The starting design is an antibody Fv set against a RelE/ParE-family plasmid stabilization protein from Bacillota.

Target: MKIIYKKAAIDDLLNTENYIINQFHNDQAAKKLKNNIVDTISLLKDNPYLGPKMSDRFDIDTPFRYLIVSKQLVFYNVNEENIEIIRILDSRQDYLSLLF

Starting design: VH: QVQLQQWGAGLLKPSETLSLTCAVYGGSISSYLWSWIRQPPGKGLEWIGEIDEFGNPTYNPSLKSRVTMSVDTSKNQFSLKVSSVTAADTAVYFCARLRWGKQQKSVWGKGTTVTVSS VL: QSVLTQPPSASGTPGQRVSISCSGSSSNIGAYVVWWYQQLPGTAPKLLIFGNNIRPSGVPDRFSGSKSGTSASLAISGLRSEDEADYYCAADDILNDEYVFGTGTKVTVL

Predicted structure:
Amino acid sequence: MKIIYKKAAIDDLLNTENYIINQFHNDQAAKKLKNNIVDTISLLKDNPYLGPKMSDRFDIDTPFRYLIVSKQLVFYNVNEENIEIIRILDSRQDYLSLLF
Amino acid sequence: QVQLQQWGAGLLKPSETLSLTCAVYGGSISSYLWSWIRQPPGKGLEWIGEIDEFGNPTYNPSLKSRVTMSVDTSKNQFSLKVSSVTAADTAVYFCARLRWGKQQKSVWGKGTTVTVSS
Amino acid sequence: QSVLTQPPSASGTPGQRVSISCSGSSSNIGAYVVWWYQQLPGTAPKLLIFGNNIRPSGVPDRFSGSKSGTSASLAISGLRSEDEADYYCAADDILNDEYVFGTGTKVTVL
């Protein structure tokens, strides 16, 4: 299956990377976090159902699934041909209000 | 209901390696953060570290040179090693799912008393 | 070194309101949400508050949390004898990439 990043997910990842750079002045840590997230997302090509449904964990009526990677929540949807990465949000913030 | 069962040797000599394992029952280890916490006798809680299902740990900076965490998703387990123990490592050690709590209570193991003696 | 500081003790009589402060910094409470845990004597802690002020299912509404700047507060209204326990705040710290428990507060019901 093909992995497609929604624009909001690309923006989320860039915002997280920039935040680490600006707050910690540590480009290496930002790149390591981004690489861990991207590499883990790539596992979905062969394991599209690796993450549980949000409805099982968040009491929300949605087909979306999620993973946690290095404290980041990766929200995604599986359709017939593609795996869509919807958002990549910090688990320490009010991510449900940002997702919907 | 999710429950945590933990085990490991409770009596160590200085310089030995503490090794603890935590098994998750009634639920999956996937898509949560899993933690180890310790509490010396009569003292407060100290976070040791946490790990995701992909093996990405974060450790307490004061301990990180001696701490290794691992996860085995096929066994639904995660583990802690603390090397070069001293009397200062004497504590009750808890495994937990600390902070995934929007409709779920945190889940803690019952604790393992670890004593480091000479 | 940055810590989350709580008063060592607090007390009240049944029915009173008790508040517990938690003082941190811009790198922890100022940046991230605050968590509160209750530890009854001889037991493992349990989660009382997450997301600064949200109660998990099963936590009585007499427990409430708030956050302002780099400080947080847990309030127990209508204090009951079963509330006698140790209470810990906690937050992630972005500078040290760690989860930090507060120093702890023992609540005594008089």

All structures and binding outcomes here are computed, not measured. Binder residues carry H: (heavy) or L: (light) and are numbered sequentially along each chain; target residues have no prefix.

The heavy chain lies across the target's strand residues, with H:Leu33 on Ile68 and H:Phe54 among Thr40, Leu43, Leu50 and Val69. H:Glu50, L:Asp92 and L:Asp97 pair with Lys71, and the light chain also reaches Arg92, Tyr19 and Phe24. Each variant is built on the incumbent, the best design so far.

## Variant 1

H:Gln104Arg/L:Tyr32Asp replaces a glutamine grazing Arg57 and a tyrosine lying against Arg92. The predicted call: far worse. No reliable pose emerges. Placing a positive charge near Arg57 or taking the ring away from Arg92 could be responsible.

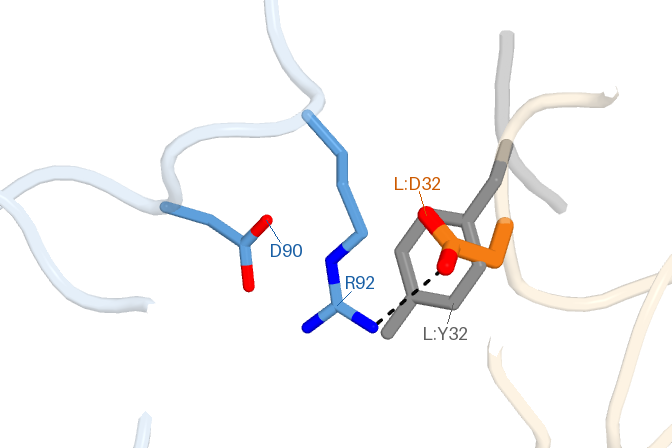
L:Tyr32Asp near Asp90 and Arg92, with the old side chain gray, the new orange and target residues blue. These views use one predicted model apiece and draw its polar contacts as dashes; the discussion ignores those that don't recur across predictions.

## Variant 2

H:Gln104Ser/L:Val33Thr alters two residues that only brush Arg57 and Arg92, respectively. Judged against the incumbent, its predicted hold is firmer, and both changes carry forward. Neither new residue touches the target consistently, so the contacts leave the gain unexplained.

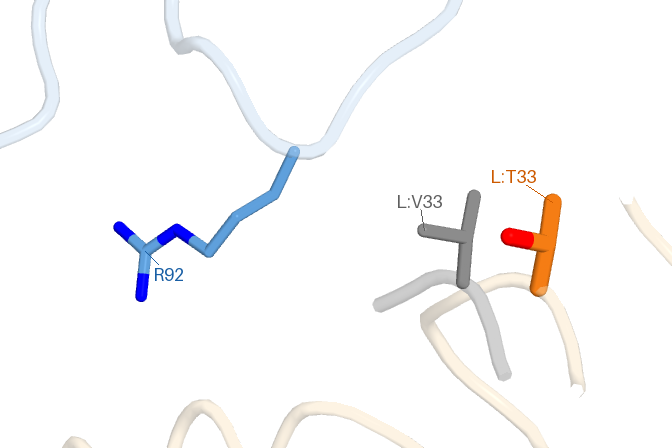
L:Val33Thr beside Arg92.

## Variant 3

H:Tyr32Asp/H:Lys102Pro removes a tyrosine that packs and hydrogen-bonds with Arg57, and a lysine resting on Leu96. The modelled grip is far looser than before. The binder shifts: H:Pro102 meets Phe58 and L:Thr33 engages Arg92, but H:Asp32 has no stable contact and neighboring backbone bonds to Arg57 disappear. Either the missing ring or proline's rigidity may unseat CDR-H1.

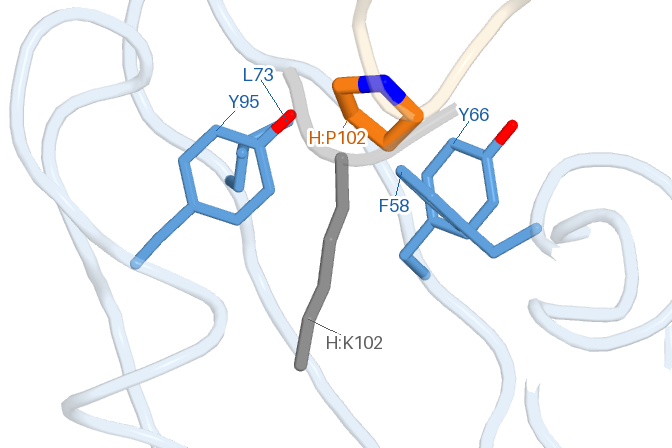
H:Lys102Pro near Phe58 and Tyr95, with the old binder overlaid on the new pose.

## Variant 4

H:Ser31Gly/H:Thr58Asp changes a serine that touches Pro52 and hydrogen-bonds with Arg57 and Tyr66, and a threonine against Lys71. The computed call: better, making this the incumbent. H:Gly31 keeps a backbone bond to Tyr66, while H:Asp58 forms a salt bridge with Lys71, which L:Asp97 gives up. The new charge pair plausibly helps, though glycine's contribution cannot be separated.

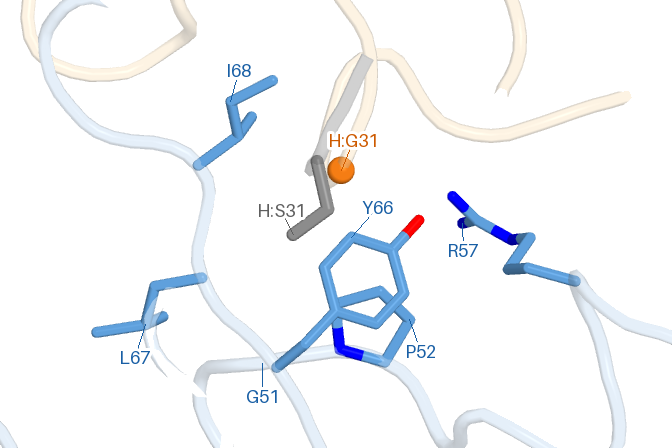
H:Ser31Gly near Pro52, Arg57 and Tyr66.

## Variant 5

H:Asn56Ser/L:Asp92Tyr replaces an asparagine bonded to Asn36 and touching Ser70, and an aspartate against Arg92. Compared with the incumbent, its predicted hold is far looser. H:Ser56 adds a hydrogen bond to Ser70 and L:Tyr92 one to Arg92, while Lys71 trades H:Glu50 for L:Asp97. Removing an acid near two basic residues may cost more than these bonds repay.

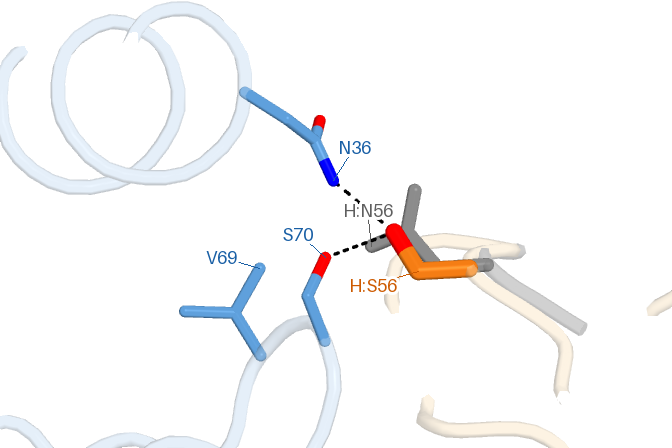
H:Asn56Ser beside Asn36 and Ser70.

## Variant 6

H:Asn56His/H:Gly101Phe changes that same asparagine and a glycine skimming Tyr95. The expected grip is no tighter or looser, so the incumbent stays. Histidine leans on Asn36 without the hydrogen bond, and phenylalanine meets Tyr95. Added packing may offset the lost bond.

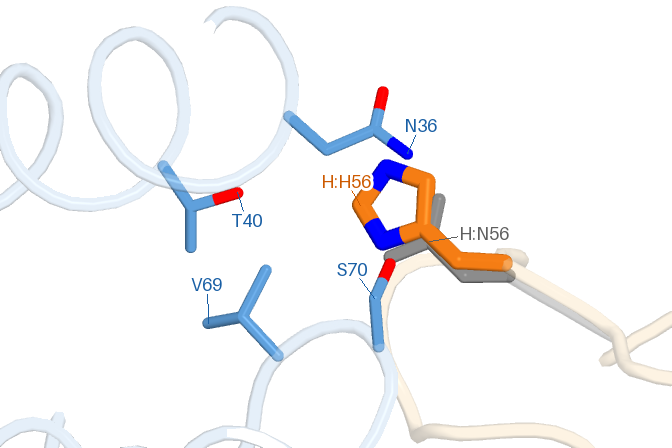
H:Asn56His near Asn36, Thr40 and Ser70.

## Variant 7

H:Lys102Arg/H:Gln103Tyr alters CDR-H3, where the lysine now pairs with Asp94 and the glutamine grazes Arg57, Phe58 and Asp59. The predicted call: no real difference. Both new residues contact Leu96 and tyrosine also reaches Phe58, perhaps compensating for the vanished salt bridge.

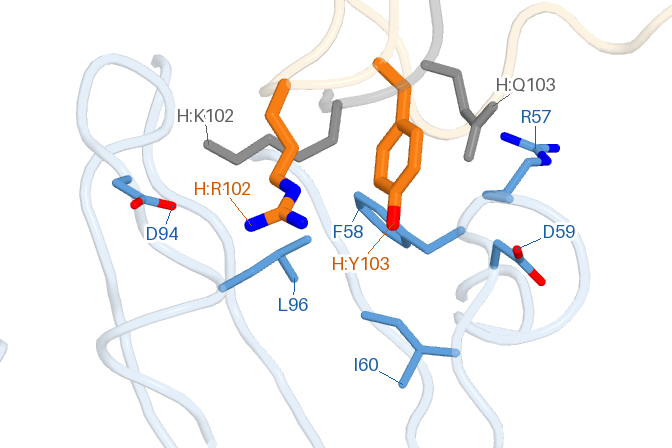
H:Lys102Arg/H:Gln103Tyr near Phe58, Asp94 and Leu96.

## Variant 8

H:Arg99Tyr/H:Lys102Val removes an arginine close to the like-charged Lys71, and the lysine paired with Asp94. Against the incumbent, its modelled hold is much looser. Tyrosine only brushes Ser91, and valine Leu96. Any relief from repulsion seems outweighed, perhaps by the lost Asp94 pairing or altered loop shape.

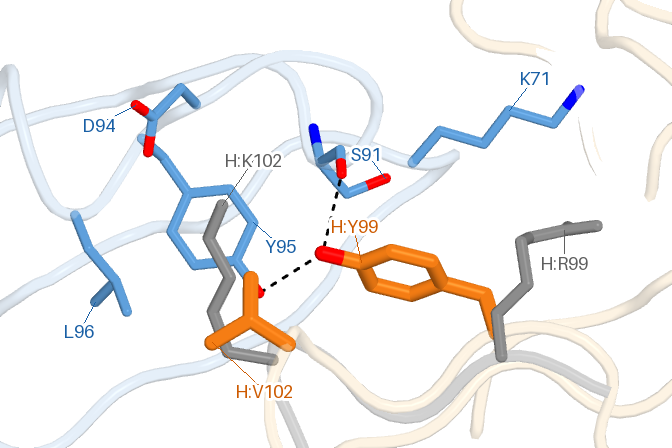
H:Arg99Tyr/H:Lys102Val near Lys71, Ser91 and Asp94.

## Variant 9

H:Phe54Ser/L:Asp97Thr replaces the ring nestled among Thr40, Leu43, Leu50, Leu67 and Val69, and an aspartate now paired with Arg92. The predicted grip is far looser than before. H:Ser54 makes no lasting contact, and L:Thr97 rests on Lys71. Vacating a hydrophobic patch is probably costly, although a salt bridge goes too.

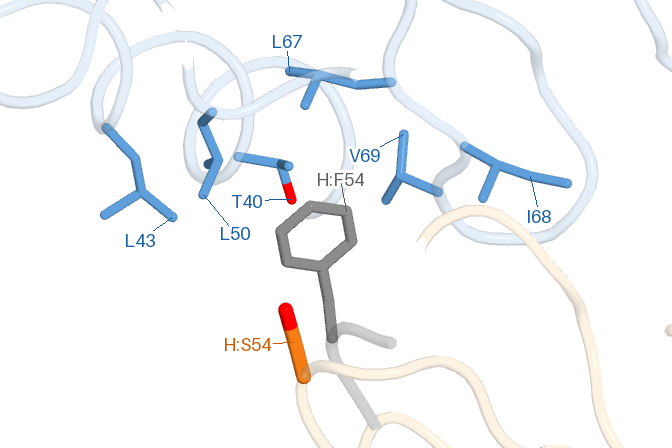
H:Phe54Ser facing Thr40, Leu43, Leu50 and Val69.

## Variant 10

H:Leu33Ile/L:Ile94Thr changes the leucine on Ile68 and the isoleucine against Tyr19 and Phe24. The computed call: about the same. H:Ile33 keeps Ile68 and adds Lys71, while threonine scarcely reaches the aromatic pair. Either the effects cancel or both are small.

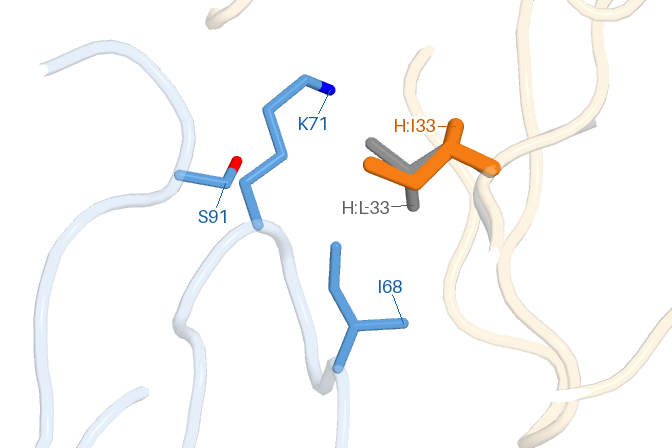
H:Leu33Ile beside Ile68 and Lys71.

## Variant 11

H:Gln103Asn/L:Tyr32Phe shortens the glutamine near Asp59 and strips the hydroxyl from the tyrosine on Arg92. Judged against the incumbent, its predicted hold is neither firmer nor looser. Asparagine has no steady partner, while phenylalanine stays on Arg92, suggesting the hydroxyl is dispensable.

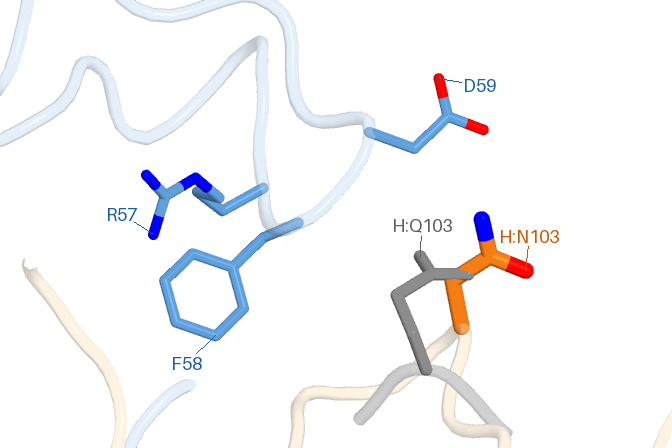
H:Gln103Asn near Arg57, Phe58 and Asp59.

## Variant 12

H:Ser28Ala/H:Leu33Ile changes a serine grazing Arg57 and, again, the leucine on Ile68. The modelled grip is no tighter or looser than before. Alanine remains peripheral, and isoleucine again touches Ile68 and Lys71. Either branched hydrophobic side chain appears to fit.

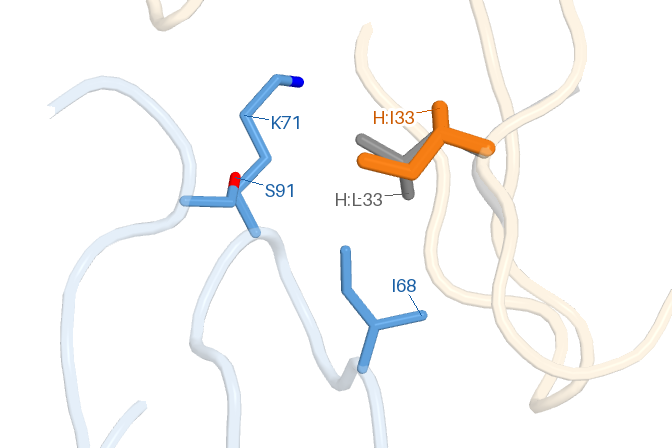
H:Leu33Ile near Ile68, Lys71 and Ser91.

## Variant 13

H:Ser30Met/H:Asp52Tyr enlarges a serine whose backbone bonds to Arg57 and an aspartate bonded to Ser70's backbone. The predicted call: far worse. Without a trustworthy pose, there are no contacts to interpret. Tyrosine may crowd a close polar contact, but methionine could also contribute.

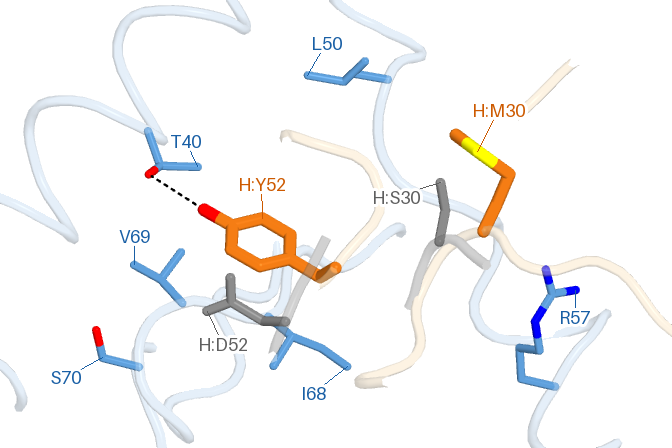
H:Ser30Met/H:Asp52Tyr near Arg57, Ile68 and Ser70.

## Variant 14

H:Lys102Asn/L:Tyr32Glu replaces Asp94's charge partner and the ring on Arg92. Against the incumbent, its expected hold is looser. Asparagine hydrogen-bonds with Ser91 and Tyr95, but glutamate hardly reaches Arg92, and the salt bridges to Asp94 and Arg92 are lost. As in variant 1, an acid may be a poor substitute for a flat ring against arginine, though neither variant isolates that change.

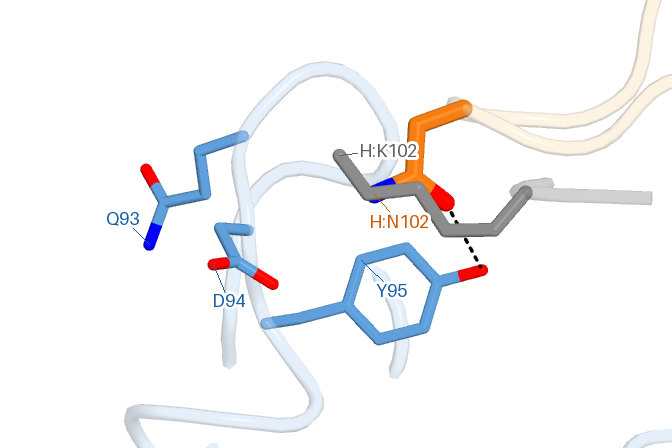
H:Lys102Asn near Asp94 and Tyr95, with the old binder overlaid on the new pose.

## Variant 15

H:Phe54Tyr/H:Gln103Ser adds a hydroxyl to the ring in the hydrophobic patch and trims the glutamine near Asp59. The predicted grip is looser than before. Tyrosine keeps Thr40 and Val69 but loses the leucines, and serine has no stable contact. Since other H:Gln103 replacements appear tolerated, a polar hydroxyl in nonpolar surroundings is the likelier cause.

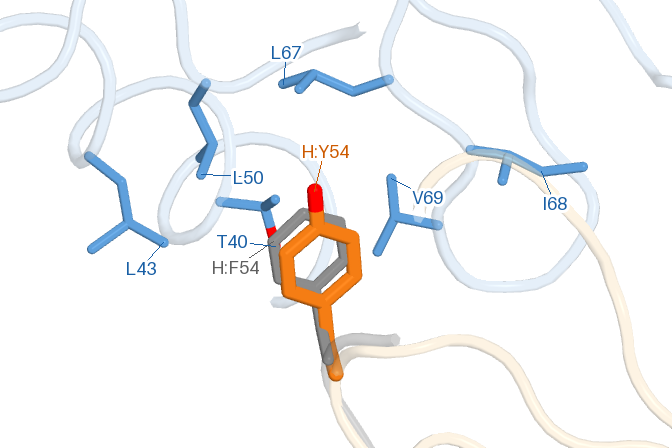
H:Phe54Tyr facing Thr40, Leu43, Leu50 and Val69.

## Variant 16

H:Asp52Ser/L:Ile94Val shortens the aspartate bonded to Ser70's backbone and the isoleucine on Tyr19 and Phe24. The computed call: worse. Valine retains both partners, but serine bonds to Ile68's backbone instead, and H:Phe54 loses Val69. The switched bond may seat CDR-H2 less well.

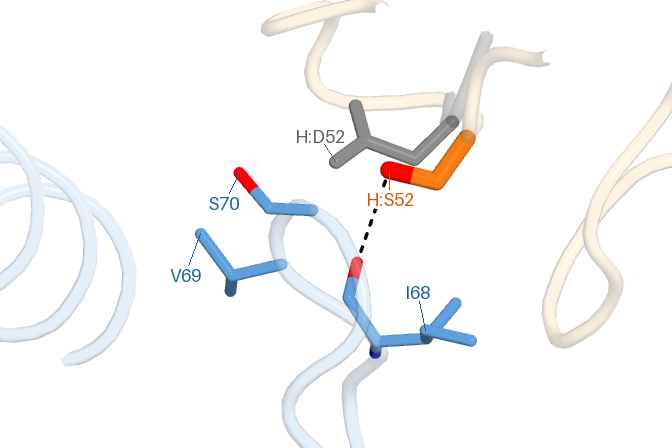
H:Asp52Ser beside Ile68, Val69 and Ser70.

## Variant 17

H:Asp52Glu/H:Lys102Arg lengthens the partners of Ser70 and Asp94 while preserving their charges. Judged against the incumbent, its predicted hold is neither firmer nor looser. Both interactions survive, with glutamate also touching Ile68 and Val69, and arginine Leu96. Keeping the chemistry seems to matter more than exact length.

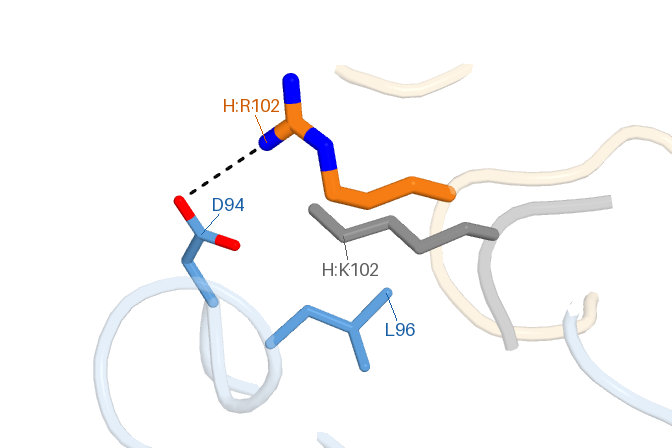
H:Lys102Arg beside Asp94 and Leu96.

## What the target wants

The best design overall is variant 4, carrying H:Ser31Gly/H:Thr58Asp/H:Gln104Ser/L:Val33Thr. It has a confidently modelled interface and is predicted to bind far better than the start.

Final design: VH: QVQLQQWGAGLLKPSETLSLTCAVYGGSISGYLWSWIRQPPGKGLEWIGEIDEFGNPDYNPSLKSRVTMSVDTSKNQFSLKVSSVTAADTAVYFCARLRWGKQSKSVWGKGTTVTVSS VL: QSVLTQPPSASGTPGQRVSISCSGSSSNIGAYTVWWYQQLPGTAPKLLIFGNNIRPSGVPDRFSGSKSGTSASLAISGLRSEDEADYYCAADDILNDEYVFGTGTKVTVL

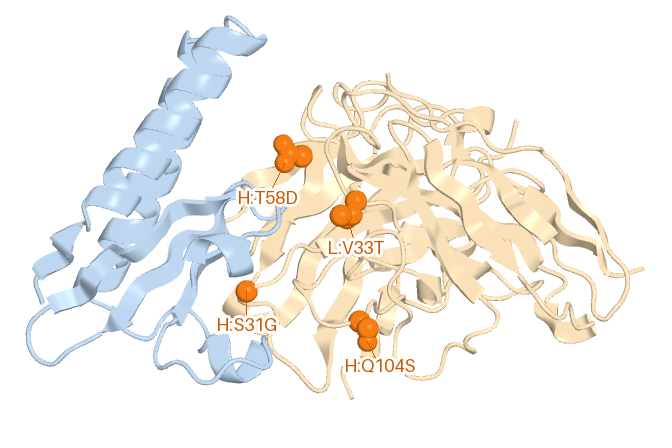
The final complex, with the target pale blue, the binder pale orange and side chains that differ from the start as orange spheres.

Because changes come in pairs, preferences at single positions are inferences. The predictions favor an interface centered on CDR-H2: phenylalanine at H:54 for the leucine-rich patch, a carboxylate at H:52 for Ser70's backbone, and acids at H:50 and H:58 for Lys71. Around it, they favor aromatic rings at H:32 and L:32 against Arg57 and Arg92, acids at L:92 and L:97, leucine or isoleucine at H:33, and lysine or arginine at H:102 near Asp94. Small residues suit H:31 and H:104, while H:28, H:103 and L:94 appear more tolerant.

The predictions disfavor designs with polar groups at H:54, tyrosine or serine at H:52, acids replacing the rings that meet the arginines, or an uncharged H:102. Extra hydrogen bonds or packing alone do not reliably improve predicted binding.